# Nanobody mutations against a type II secretion system protein E domain

The target was a bacterial type II secretion system protein E domain-containing protein.

Target sequence (possibly a single domain): MDIDEFVALSVKHNASDLHLCTGQRPMLRIDGELRGVAEAESVAPAQMATWCEALLTQEQRQQLQQNGQLDLALALAGGIRLRANFFLQNGGLSVALRRIASACPTLAELGTPEIVPAL

Starting nanobody (numbered sequentially, without an antibody scheme): QVQLQESGGGLVQAGDSLRLSCTTSGSVFRFFTMGWFRQAPGEEREFGASIDPDGSTNYADSVKGRFTISRDNAKNTVYLQMNSLKAEDTAVYYCAAQLWRRGSGASGYTYWGQGTQVTVSS

A model of the two together, with the target as the first chain:
Amino acid sequence: MDIDEFVALSVKHNASDLHLCTGQRPMLRIDGELRGVAEAESVAPAQMATWCEALLTQEQRQQLQQNGQLDLALALAGGIRLRANFFLQNGGLSVALRRIASACPTLAELGTPEIVPAL
Amino acid sequence: QVQLQESGGGLVQAGDSLRLSCTTSGSVFRFFTMGWFRQAPGEEREFGASIDPDGSTNYADSVKGRFTISRDNAKNTVYLQMNSLKAEDTAVYYCAAQLWRRGSGASGYTYWGQGTQVTVSS
């Protein structure tokens, strides 16, 4: 199962988080509860490396190697946004993907009330 | 495993219509943006049309008004209705899928079919 399929499953189940850790089964957080992805095997180091190449530019991979972690925003073609955190640990590379809410500016944040009082 | 297979290509006359189909093997098809690309001999793959999970569509200027992309999530199928075909529409047509927002070009798409030949004779 490719990383795109795991991400799509997380959307299908309305999960808040997807955890992909080298040496562990993929995990979803659904309604606050962690659940293993059915029929998924533990993530092999080679599989994780393939997923990093699929998600990250060469420059981003260099940043991850240099800093031991990388944090970025990703968007699905359908408009859902994710926060991805990649980090190196003793057992290998891990990635946590968290679904983020779309943030819209409020009228106060846009400063609209300052204009309105001119009435 | 996402796998794509095109069908419906063939030889037609200029002015004719043709409908291409692309079936997918994944259980998560409805979350992907689906696209049709085409490649004439000696040329690079060219964007034709796309349809998002919410049904929003995008078309290349060269096909706008003549081609219509649609999807049937229950059948895991995307269609390309091609009307008013011209000789310059002769190409191999590829179905493609992407999950991530990476632009409309071919480099943004992760999964590809084998292609189906469309030949338009004058």

Nothing here was measured: all structures and effects on binding are computed predictions.

## CDR1 and the target's first helix

Round 1 tried V28F, and the predicted affinity came back flat. Binder V28 had rested against target A8 and L9. The phenylalanine kept both and reached target E5, but binder V2 lost its packing on E5 and binder F32 left target D4. The gain and losses may have cancelled, and the starting design remained the parent sequence.

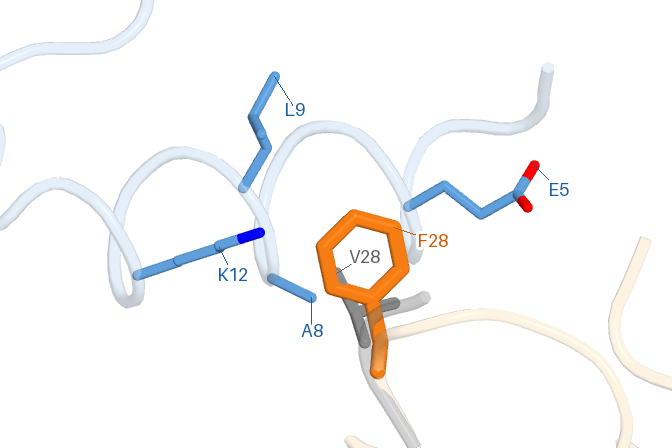
V28F near target E5, A8, L9 and K12, with the old side chain in gray, the new one in orange and target residues in blue. Throughout, dashed lines are the polar contacts of just the one model drawn; the discussion ignores those that don't recur across predictions.

## CDR3 at the acidic and hydrophobic patches

Following Y111K in round 2, the nanobody was predicted to bind more tightly. The CDR3 tyrosine had hydrogen-bonded to target D2 and packed against D4, whereas lysine formed a salt bridge with D2 and lay against E5. Binder T110 gained a hydrogen bond to target D4, although binder Q1 lost its backbone bond to E5. With three acidic target residues so close together, a positive charge probably suited the site better than a neutral ring. Y111K joined the parent sequence.

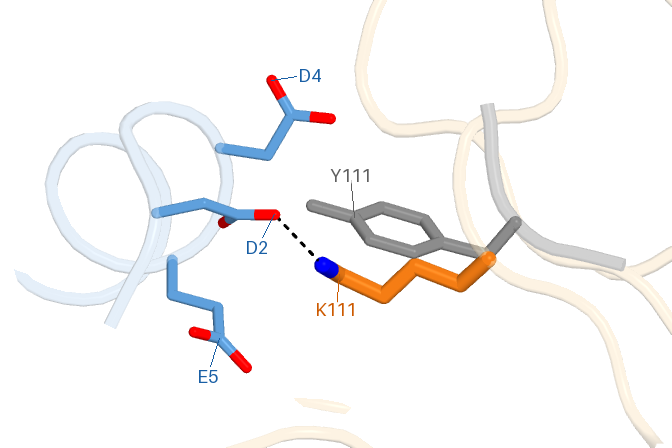
Y111K beside target D2, D4 and E5.

Against that parent sequence, W100F in round 3 likely won on predicted binding. The tryptophan had sat among target V7, L55, L74, L76 and L82 while hydrogen-bonding to D4. Phenylalanine gave up that bond and the L82 contact, but kept the other hydrophobic partners and packed on D4. Next door, binder L99 gained target A8 while losing its backbone bond to A77, and binder R101 gained target L76 and A77. The smaller ring may have let the loop settle more comfortably. W100F was carried forward.

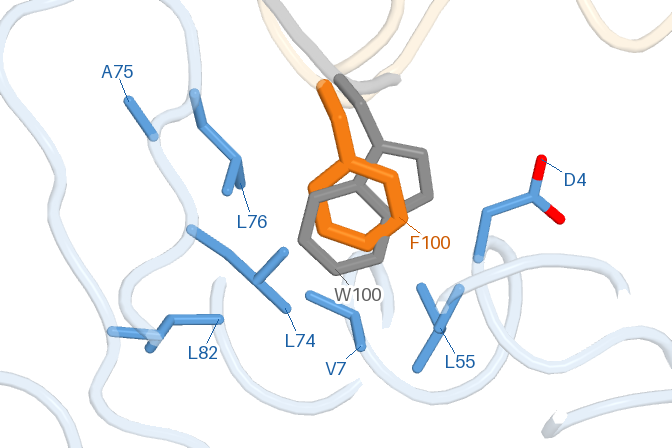
W100F among target D4, V7, L55, L74, L76 and L82.

## Position 28 on the helix face

Round 4 tried V28F again, now alongside K111 and F100, and binding dropped, per the model. Valine was touching target E5, A8 and L9, and the ring added M1. However, binder F32 and L99 both lost target A8, and binder F100 lost D4, while only F31 picked up A8. The extra bulk may have disturbed packing gained since round 1, which would explain why the same mutation had been neutral then. The parent sequence kept V28.

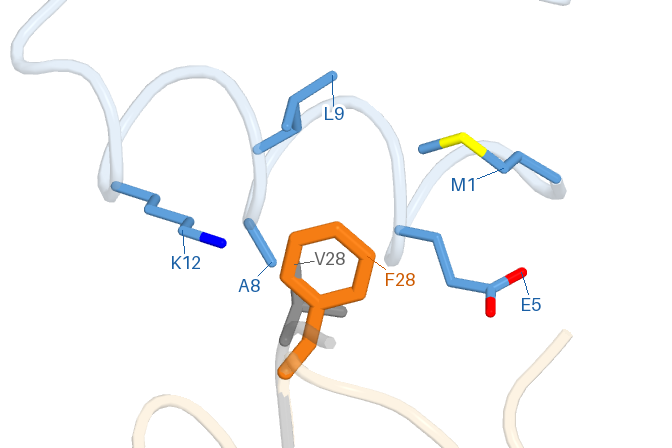
V28F near target M1, E5, A8, L9 and K12.

Per the model, binding after V28Y in round 5 moved sharply downward. Tyrosine also added target M1 to valine's contacts, with the same gains and losses elsewhere as phenylalanine. Its hydroxyl may have been hard to accommodate, but the contacts did not explain the larger penalty. The mutation was dropped.

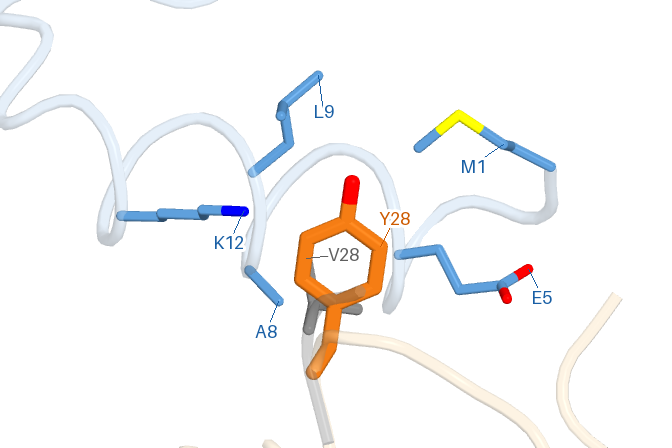
V28Y near target M1, E5, A8, L9 and K12.

## Along the CDR3 loop

For S104I in round 6, the affinity prediction was essentially unchanged. Neither serine nor isoleucine touched the target consistently, so the added hydrophobic surface apparently had nothing to bury against. Binder F31 gained target A8 and binder F32 gained E5, to no clear benefit. S104 stayed.

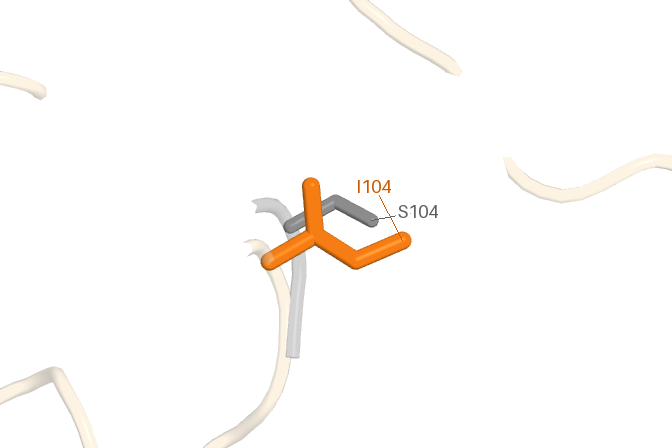
S104I, with no target residue close enough to be drawn.

With F100A in round 7, the nanobody was expected to bind far less tightly. Phenylalanine had packed against target D4, V7, L55, L74 and L76, while the alanine variant could not be placed reliably on the target. There were thus no new contacts to compare, but a methyl group presumably left the hydrophobic pocket largely empty. F100 was retained.

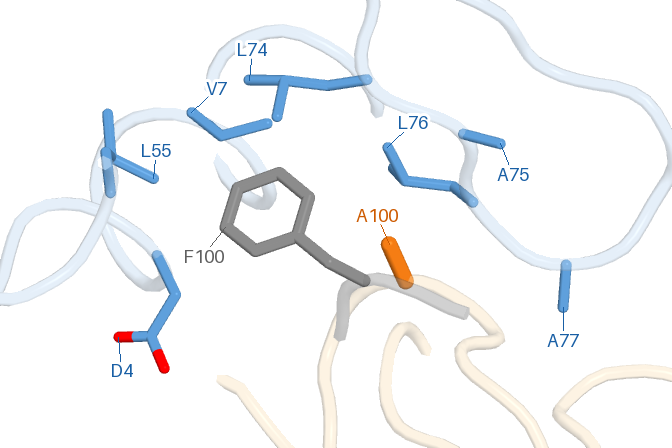
F100A laid onto the earlier design's pose, near target D4, V7, L55, L74 and L76.

Compared with the parent sequence, F100Q in round 8 likely lost by a wide margin on predicted binding. Again, no trustworthy binding arrangement emerged. Glutamine is longer than alanine, but it offered a polar amide where the ring had met target valine and leucines. Together, the variants suggested that this pocket needed both bulk and nonpolar character. The parent sequence was unchanged.

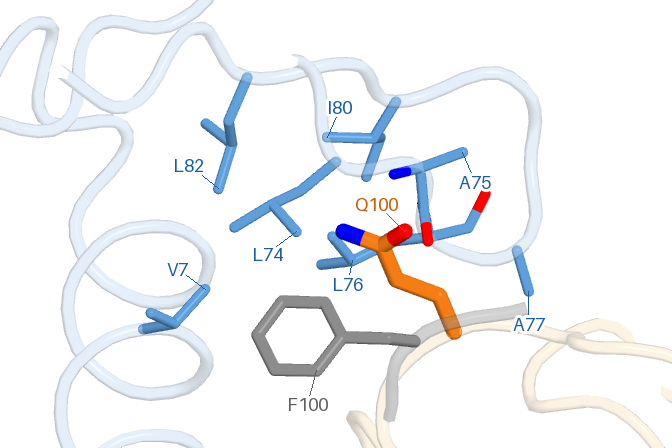
F100Q laid onto the earlier design's pose, near target V7, L74, L76, I80 and L82.

Round 9 tried L99M, and modelled binding fell steeply. Leucine had contacted target D4, V7, A8 and L76, and methionine kept all but A8. Although binder F31 gained A8, binder V28 lost both A8 and L9, and framework V2 lost a backbone hydrogen bond to target E5. Branched leucine may have braced the nanobody against the helix in a way that flexible methionine could not. L99 stayed.

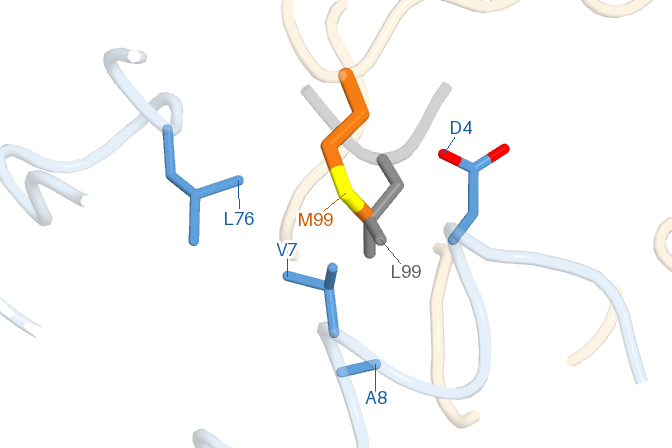
L99M beside target D4, V7, A8 and L76.

After K111D in round 10, the model put binding far below that of the parent sequence. The lysine had by then been forming salt bridges with target D2, D4 and E5, and the aspartate variant had no dependable docked structure. Repulsion from the acidic cluster was the likely cause, fitting the order at this position: positive ahead of neutral, with negative well behind. K111 was kept.

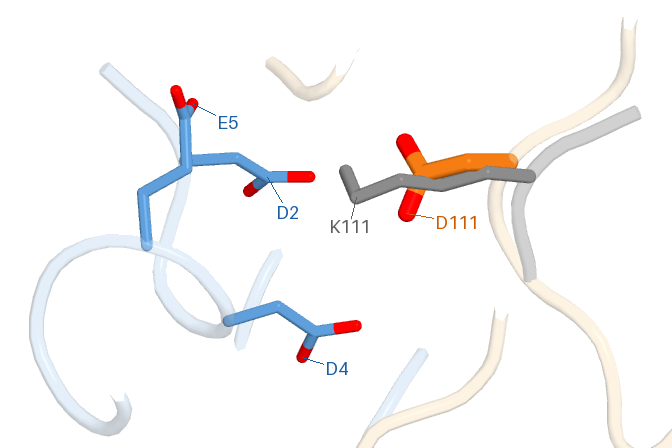
K111D with target D2, D4 and E5.

## CDR1 between the target's loop and helix

Round 11 made T33R, and the affinity call from the model was up. Threonine had only grazed target A77, and arginine did no more. The changes lay elsewhere: binder F31 gained target A8, binder P53 in CDR2 regained G78, and binder L99 recovered its backbone hydrogen bond with A77. Any benefit therefore seemed indirect, perhaps through the seating of neighboring loops, since the arginine's own contacts did not explain it. T33R entered the parent sequence.

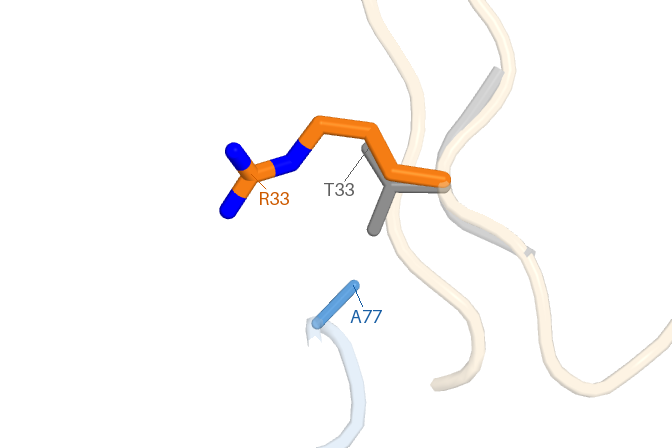
T33R near target A77.

Following V28T in round 12, the nanobody was predicted to bind about as tightly as the parent sequence. Valine had packed on target A8 and L9, while the similarly sized but more polar threonine kept only A8. Binder R33 gained target A77, but binder F31, R101 and R102 each lost a contact. Compactness seemed to matter more here than strict hydrophobicity. V28 remained.

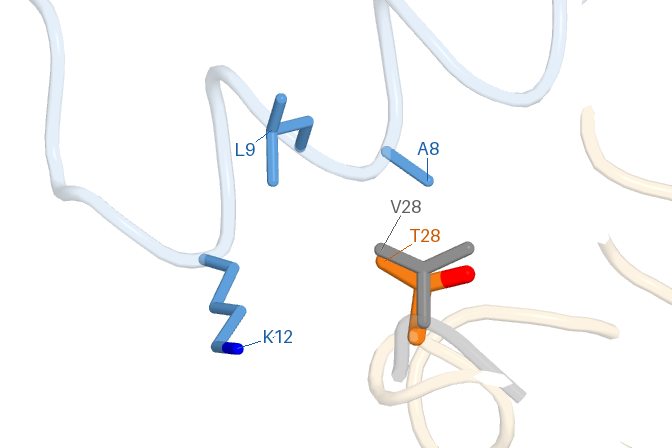
V28T near target A8, L9 and K12.

Against the parent sequence, F31V in round 13 likely tied on predicted binding. Valine reached the same target residues as the ring: A8, V11 and K12. Binder S27 and V28 gained contacts with target K12, while binder P53 lost A77 and binder R101 lost L76. An aromatic side chain appeared unnecessary on this stretch of helix, but the mutation brought no advantage and was not kept.

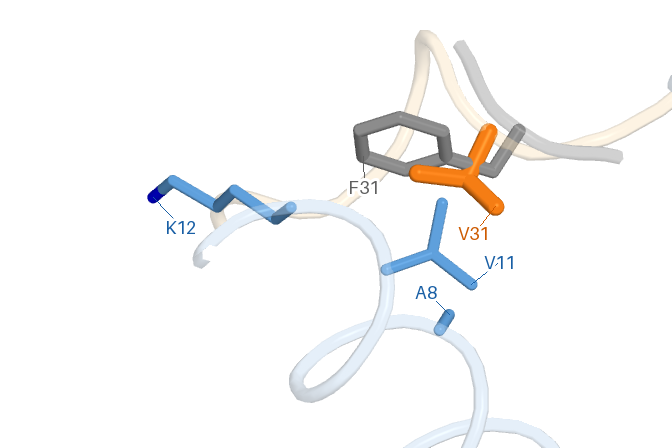
F31V against target A8, V11 and K12.

## Around target D4 and K12

Round 14 tried T110A, and binding held steady, per the model. Binder T110 had hydrogen-bonded to target D4, which alanine merely brushed, and binder R102 also lost its contacts with target L55. The threonine's bond was probably worth little, perhaps because water could replace it. The parent sequence kept T110.

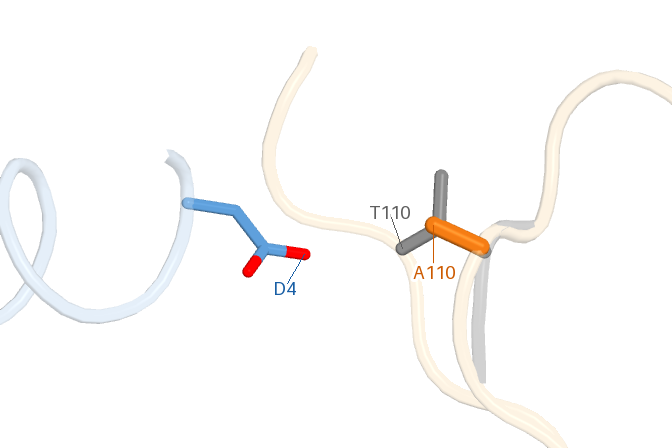
T110A beside target D4.

Per the model, binding after F31Y in round 15 moved neither up nor down. Tyrosine kept phenylalanine's contacts with target V11 and K12, lost A8, and made no new hydrogen bond. As with valine, the position looked tolerant, and F31 stayed.

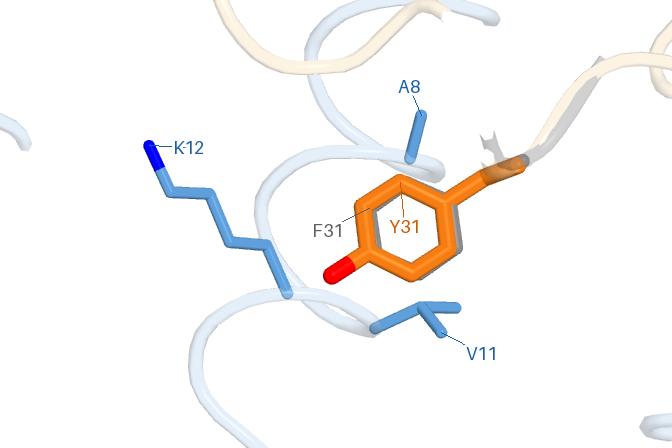
F31Y near target A8, V11 and K12.

## The complete interface

The best design came from round 11 and carried T33R, W100F and Y111K. It was predicted to bind far better than the starting nanobody, with a confidently modelled interface.

Final sequence: QVQLQESGGGLVQAGDSLRLSCTTSGSVFRFFRMGWFRQAPGEEREFGASIDPDGSTNYADSVKGRFTISRDNAKNTVYLQMNSLKAEDTAVYYCAAQLFRRGSGASGYTKWGQGTQVTVSS

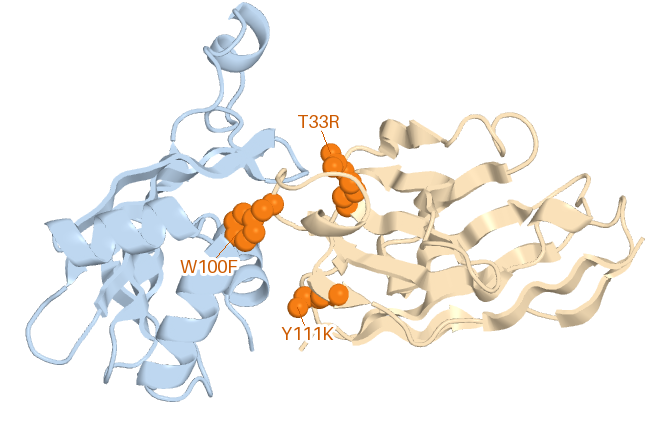
The whole final complex, with the target in pale blue, the binder in pale orange and the side chains that differ from the start as orange spheres.

The predictions favored an interface carried by CDR3. Binder position 100 needed a bulky nonpolar side chain against target V7, L55, L74 and L76, with phenylalanine ahead of tryptophan. Position 99 preferred leucine between the target's helix and L76, and position 111 preferred a positive lysine facing target D2, D4 and E5. Binder L99 and R101 also made backbone hydrogen bonds along target A75 to A77, though their importance was not tested separately.

In CDR1, the predictions favored a compact residue at 28 and arginine over threonine at 33. Binder positions 31, 104 and 110 tolerated the substitutions tried. The changes to avoid were alanine or a polar amide at 100, methionine at 99, a negative charge at 111, and an aromatic ring at 28 once F100 and K111 were in place.